Binder design against a bacterial type II PKS cyclase

This site on a bacterial type II polyketide synthase (PKS) cyclase posed a problem of mixed chemistry. Nonpolar side chains lay among charged groups and exposed backbone, so a binder had to cover the greasy surface while leaving the polar atoms with water or another partner. All structures and binding effects described here were predicted by computation, and none was measured at the bench.

Target sequence: MHTTLIVARHLPGSEGEIARLFAASDATGLPAEIGVHTRKLFTFHDVYIHLVESPAPVGAAIDKAHGNPEFQRLSTALDAYIQPFAGSWGTAERASARQFYQWERGRGVVLAPQADPGR

Starting minibinder, 88 residues: EDLLNLSKKQLKQFEKDFKKLEKNPDDPEMFRNFLRKYFGGDDDSDEAMARKAARLYARLAEEGDPNSKLLRILKNVPKMYMEFRRRQ

Computed backbone of the complex, before any changes:
């Protein structure tokens, strides 16, 4: 199972509207088209955290979904509530938090930062 | 105020007021006065007024209303609020 975290700022007090918009979209075929298994939305102060779990990486499918009218309607409606940190969304990869560490019981450390990223 | 009931003349004034706001991006008091004029009652916080604009935008965007000037302004009001709040 792959994990994607999209992080941005949101208008405080808007979580009910954000949830309504996603509930309407999730009732369509759009989650299956992208490959979304699980969606969870979190807020902390003005920070919006969007967690997707999927059997395969979804970045390319999300980028391709920009051509889907259902995705466009959702994205347009969300524009008033959610702002990317960098001033624009860019690709799904650019909008996503980068995982730099993972430990698993029974496996140990399965992901860690490189000591020399230039290599 | 109820933006859906504005006359043509009042809507033109709304657009002019917003254009002035865009030319003064570092003036939080001008922004607050704009919010109170078009989105507020006496007891509304800036956040509550920004949420009113965002909700109206989302409603009109879902309905597919192509009034691009109004939609552009409504989309930008909550963005400006979030930007001013972030500078705090």
């Amino acid at each position: 199972m792959h994990t994607t975290l999209i992080v941005a700022r949101h208008l405080p007090g808007s979580e009910g509207e954000i949830a309504r918009l996603f509930a309407a979209s999730d009732a369509t075929g759009l989650p299956a088209e992208i490959g979304v298994h699980t969606r969870k939305l979190f807020t902390f102060h003005d920070v919006y955290i969007h967690l997707v779990e999927s059997p395969a990486p979804v970045g390319a499918a999300i980028d391709k979904a920009h051509g889907n009218p259902e995705f466009q309607r959702l994205s347009t409606a969300l524009d008033a509530y959610i702002q990317p940190f960098a001033g624009s969304w860019g690709t799904a990869e650019r909008a996503s938090a980068r995982q730099f560490y993972q430990w698993e019981r029974g496996r140990g450390v399965v992901l860690a930062p490189q000591a020399d990223p230039g290599r | 105020e109820d933006l859906l009931n504005l006359s043509k003349k009042q809507l033109k004034q709304f657009e002019k007021d917003f254009k002035k706001l865009e030319k003064n991006p570092d003036d939080p008091e001008m922004f607050r006065n704009f919010l109170r004029k078009y989105f507020g009652g006496d007891d509304d916080s800036d956040e509550a007024m920004a949420r009113k604009a965002a909700r109206l935008y989302a409603r009109l965007a879902e309905e597919g209303d192509p009034n691009s000037k109004l939609l552009r302004i409504l989309k930008n009001v909550p963005k400006m609020y979030m930007e001013f709040r972030r500078r705090q």

The binder's third and fourth helices faced the target's loop around L11 and its helix around A80. Each variant was made from, and compared with, the best design so far, called the parent.

Variant 1. R51->M and E62->M, both in helix 3, made predicted binding stronger. M51 gave up arginine's hydrogen bond to the target's P12 backbone, kept L11 and G13, and added S14 and Y81. M62 stayed against target L21 and exchanged a salt bridge with R20 for packing against R73 and A77. Binder R85 also reached target P12. Broader packing by flexible, nonpolar side chains probably outweighed the lost polar bonds. Both replacements were carried forward.

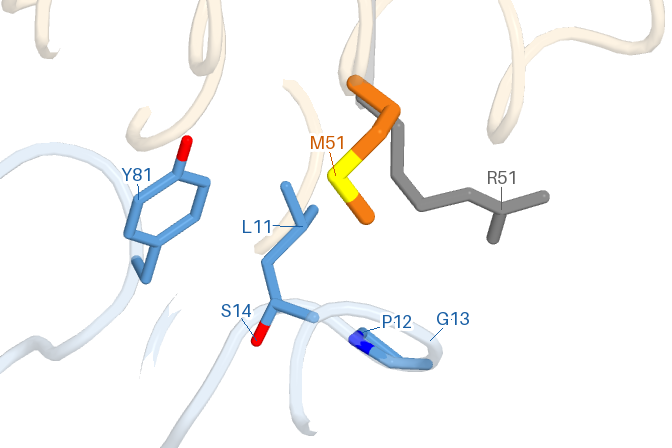
R51->M beside target L11, P12, G13, S14 and Y81, with the old side chain gray, the new one orange and target residues blue. Each close-up shows one of several predicted models, with close polar atoms joined by dashes; some don't hold up in repeat predictions, and the text doesn't count them.

Variant 2. With M51->F and R85->E, predicted binding was much weaker. F51 retained target L11, S14 and Y81 but lost G13, while E85 in helix 4 let go of target P12. A rigid ring may have fitted the loop poorly, or glutamate may have lacked arginine's reach.

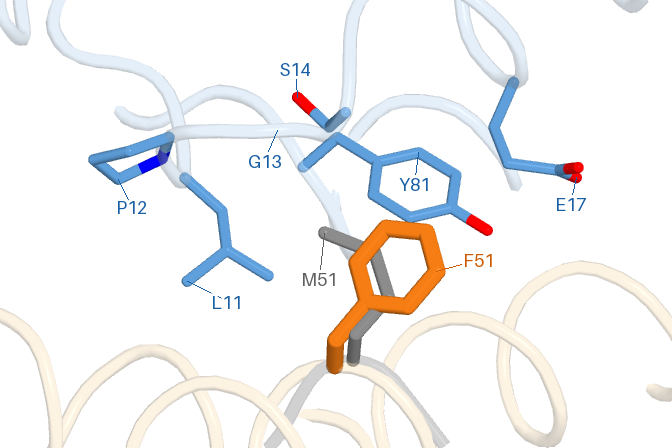
M51->F among target L11, G13, S14 and Y81.

Variant 3. Y57->D with R85->F had a strongly negative predicted effect. In the parent, Y57 lay across target T76, D79 and A80, and R85 rested on P12. The variant could not be placed reliably, leaving its contacts unknown. Repulsion between the new aspartate and target D79 was one possible cause.

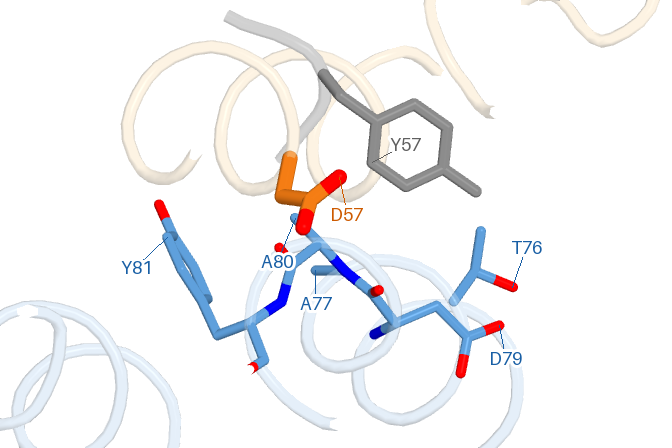
Y57->D, overlaid on the parent's pose, near target T76, D79 and A80.

Variant 4. Predicted binding weakened with M51->I and A61->E. The shorter, branched I51 held target L11 and G13 but lost S14 and Y81. E61 kept target T76 but not A77, and binder M62 came away from L21. A new salt bridge between binder R55 and target E17 apparently did not repay the lost packing.

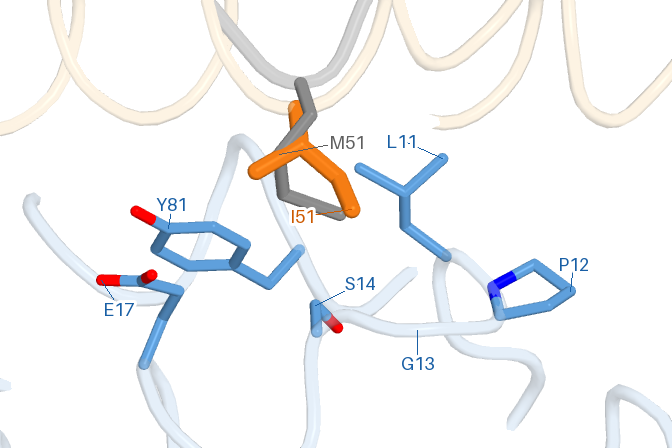
M51->I with target L11, G13, S14 and Y81.

Variant 5. The predicted effect of R55->S and R85->M was negative. R55 had leaned on target E17, whereas serine only grazed E17 and Y81. M85 lost target P12 and found no lasting substitute. Either position may have needed a longer side chain.

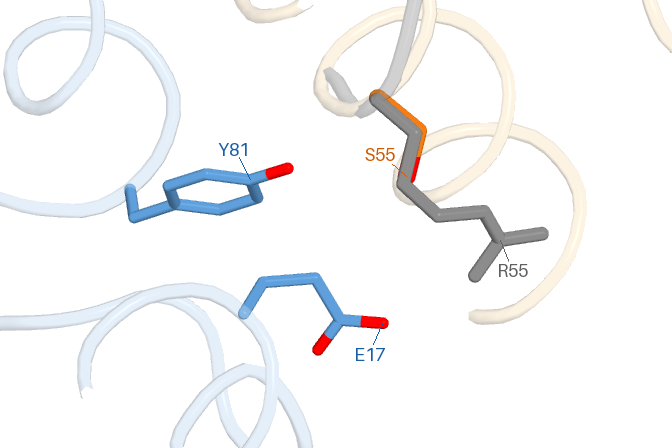
R55->S opposite target E17 and Y81.

Variant 6. E47->D, combined with the reversion M51->R, left predicted binding far weaker. The shorter D47 no longer reached target P12. R51 recovered its hydrogen bond to that proline's backbone but gave up target S14 and Y81, again suggesting that packing was worth more here than this bond.

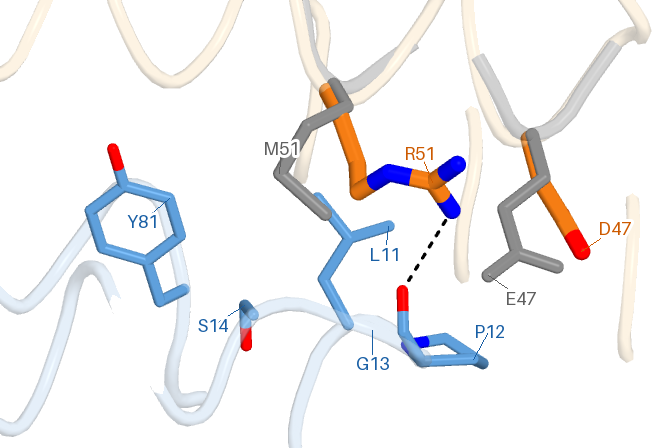
M51->R and E47->D around target L11, P12, G13, S14 and Y81.

Variant 7. R55->M and R86->F gave weaker predicted binding. M55 still touched target E17. F86 stayed against target R9, removed a close pairing of positive charges and added contact with D46. These contacts did not explain the decline, although losing the positive charge near E17 may have mattered.

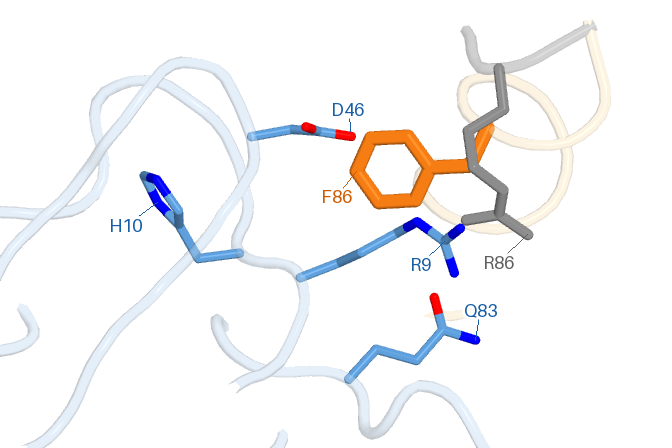
R86->F near target R9, H10, D46 and Q83.

Variant 8. For A54->V with P78->Y, the predicted effect was sharply negative. A54 had sat against target A80 and Y81, and P78 against L11. No dependable binding arrangement emerged for the variant. Both replacements added bulk in the middle of the interface, which could have held the surfaces apart.

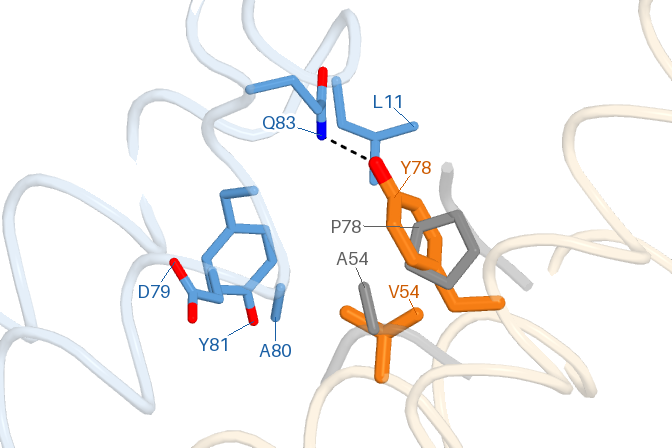
A54->V and P78->Y facing target L11, A80 and Y81.

Variant 9. The binder's Y81->I and R85->W left predicted binding about the same. I81 preserved contact with target L11, and W85 covered L11 as well as P12. Binder P78 gained target D79 and binder M82 gained I82, but M51 lost G13. Gains and losses may have cancelled, and the parent was retained.

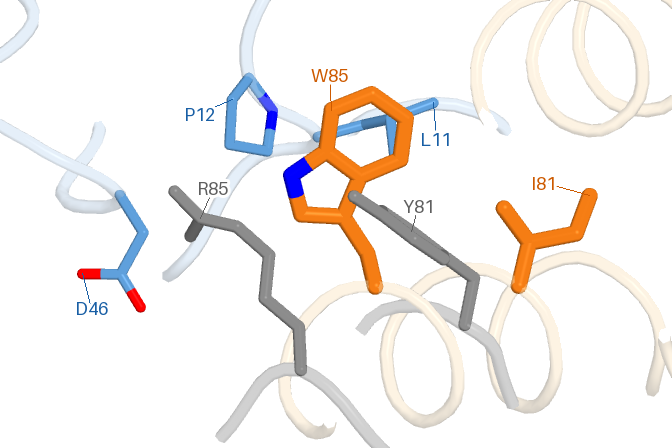
Binder R85->W and Y81->I beside target L11, P12 and D46.

Variant 10. On its own, K79->H had an essentially neutral predicted effect. Lysine had lacked a stable partner, whereas histidine hydrogen-bonded to the target's D79 backbone and lay against Q83. Binder M82 lost its own contact with Q83, perhaps offsetting the gain. The parent stayed unchanged.

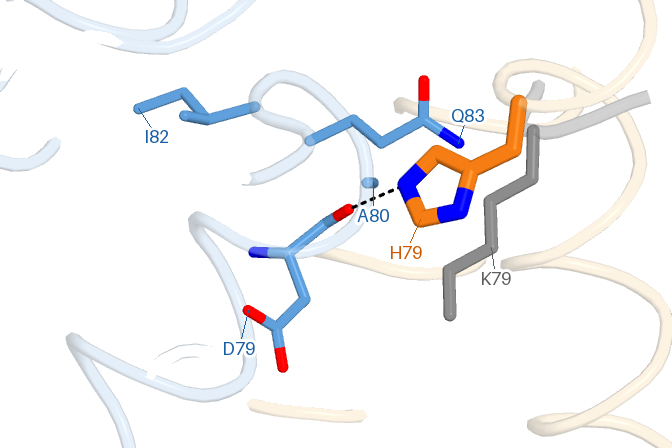
K79->H with target D79, A80, I82 and Q83.

Variant 11. P78->A weakened predicted binding. Proline had pressed against target L11, but alanine only brushed A80, and a salt bridge from binder R55 to target E17 did not compensate. This single replacement suggested that the proline ring filled useful space, though it may also have shaped helix 4.

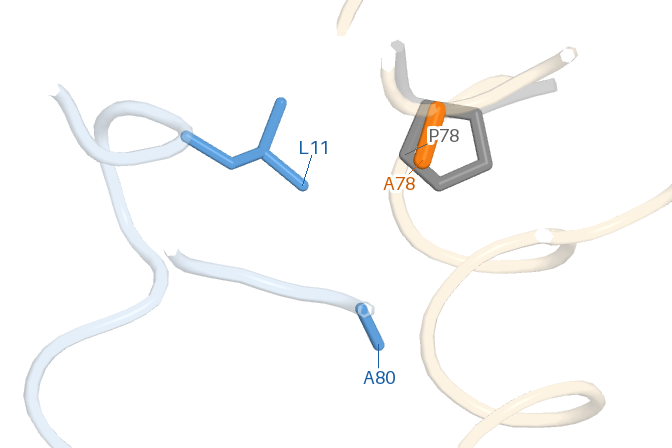
P78->A near target L11 and A80.

Variant 12. Together, the binder's Y81->M and M82->S had a negative predicted effect. M81 lost tyrosine's contact with target L11. M82 had spanned target H10, L11 and Q83, while serine scarcely reached Q83. Uncovering the loop probably caused the decline, which came despite binder R55 forming a salt bridge with target E17.

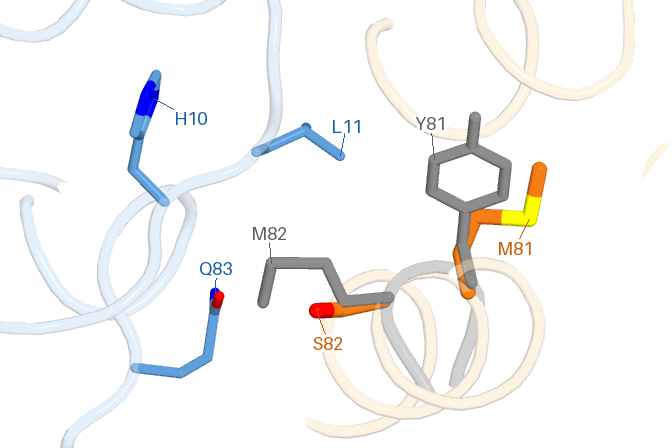
Binder M82->S and Y81->M opposite target H10, L11 and Q83.

Variant 13. Pairing A61->V with K79->H strengthened predicted binding. V61 met target T76 and A77 as alanine had, but with more nonpolar surface, and H79 again bonded to the target's D79 backbone. Binder Y57 took over contact with target A77 from A58, and binder M82 lost Q83. Because K79->H alone had been neutral, valine probably supplied the gain, by itself or in concert with histidine. This variant became the parent.

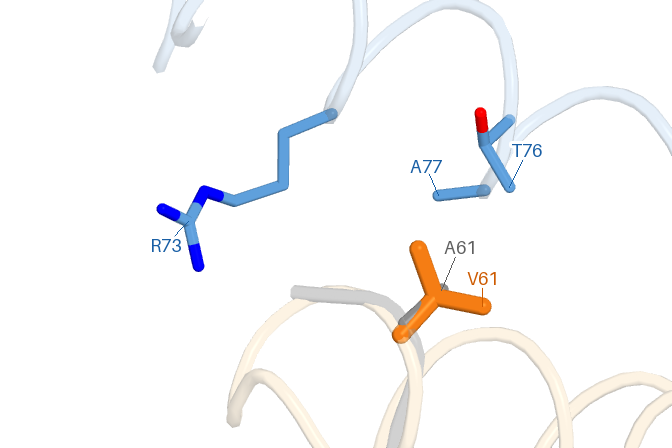
A61->V beside target R73, T76 and A77.

Variant 14. Predicted binding was weaker after A58->S and M82->L. S58 kept target Y81 and added a hydrogen bond to the A77 backbone, while L82 retained target H10 and L11. Binder Y57, however, lost A77. That loss, the cost of burying a hydroxyl or leucine's different shape could have been responsible.

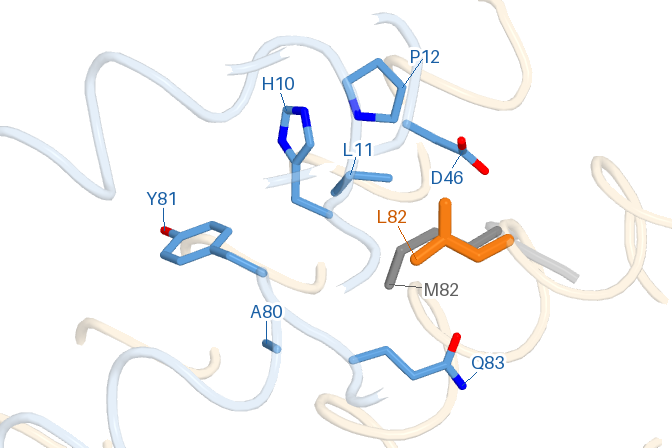
M82->L among target H10, L11 and Q83.

Variant 15. R55->K and G64->V produced a large negative predicted effect. K55 still lay against target E17, but V64, in a binder loop, lost glycine's faint touch on target R73. Binder Y57 and M62 also lost target A77 and L21, respectively. Glycine allows backbone angles that valine resists, so a strained loop may have shifted helix 3.

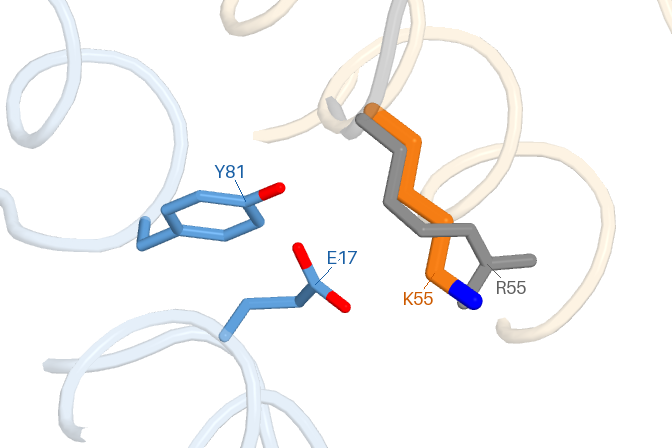
R55->K near target E17 and Y81.

Variant 16. The predicted effect of Y57->H was positive. Histidine kept target A80 but surrendered tyrosine's packing against T76 and A77 and its hydrogen bond to the T76 backbone. Binder R86 gained a hydrogen bond to target Q83. The local contacts did not explain the improvement, though the smaller ring may have let the binder settle differently. The replacement was kept.

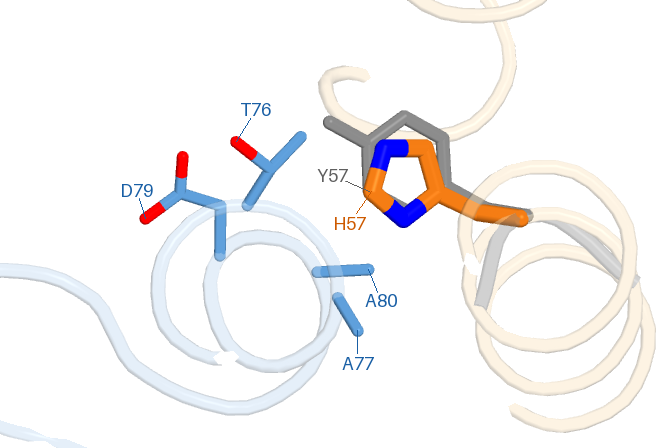
Y57->H facing target T76, A77, D79 and A80.

Variant 16 was the best design overall, carrying R51->M, Y57->H, A61->V, E62->M and K79->H. Its interface was modelled with confidence, and its predicted binding was far stronger than that of the starting design.

Final sequence: EDLLNLSKKQLKQFEKDFKKLEKNPDDPEMFRNFLRKYFGGDDDSDEAMAMKAARLHARLVMEGDPNSKLLRILKNVPHMYMEFRRRQ

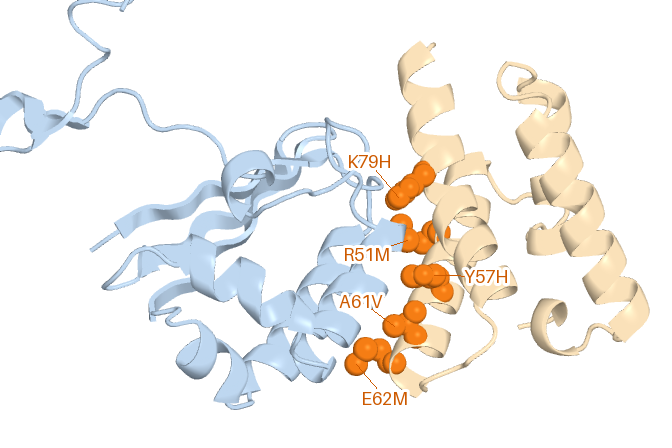
The final complex, with the target pale blue, the binder pale orange and side chains that differ from the start as orange spheres.

The predictions favored nonpolar packing with carefully matched side-chain sizes. On binder helix 3, that meant flexible methionines at 51, against the target's L11 to S14, and at 62, against L21, R73 and A77. Between them, the preferred design had valine at 61, histidine rather than tyrosine at 57, and small alanines at 54 and 58 facing target Y81. On helix 4, binder P78, Y81 and M82 covered target L11, while H79 and R86 supplied hydrogen bonds nearby. Long side chains at binder 47 and 85 reached target P12, and R55 faced the acidic E17.

The predictions disfavored trimming the side chains around target L11 and P12, enlarging binder 54 and 78, placing acids at 57 or 61, and replacing R55 or G64. Of these warnings, only the one against P78->A rested on a single replacement, so the others were less certain. An added hydrogen bond or salt bridge was no assurance of stronger predicted binding when packing was lost along the way.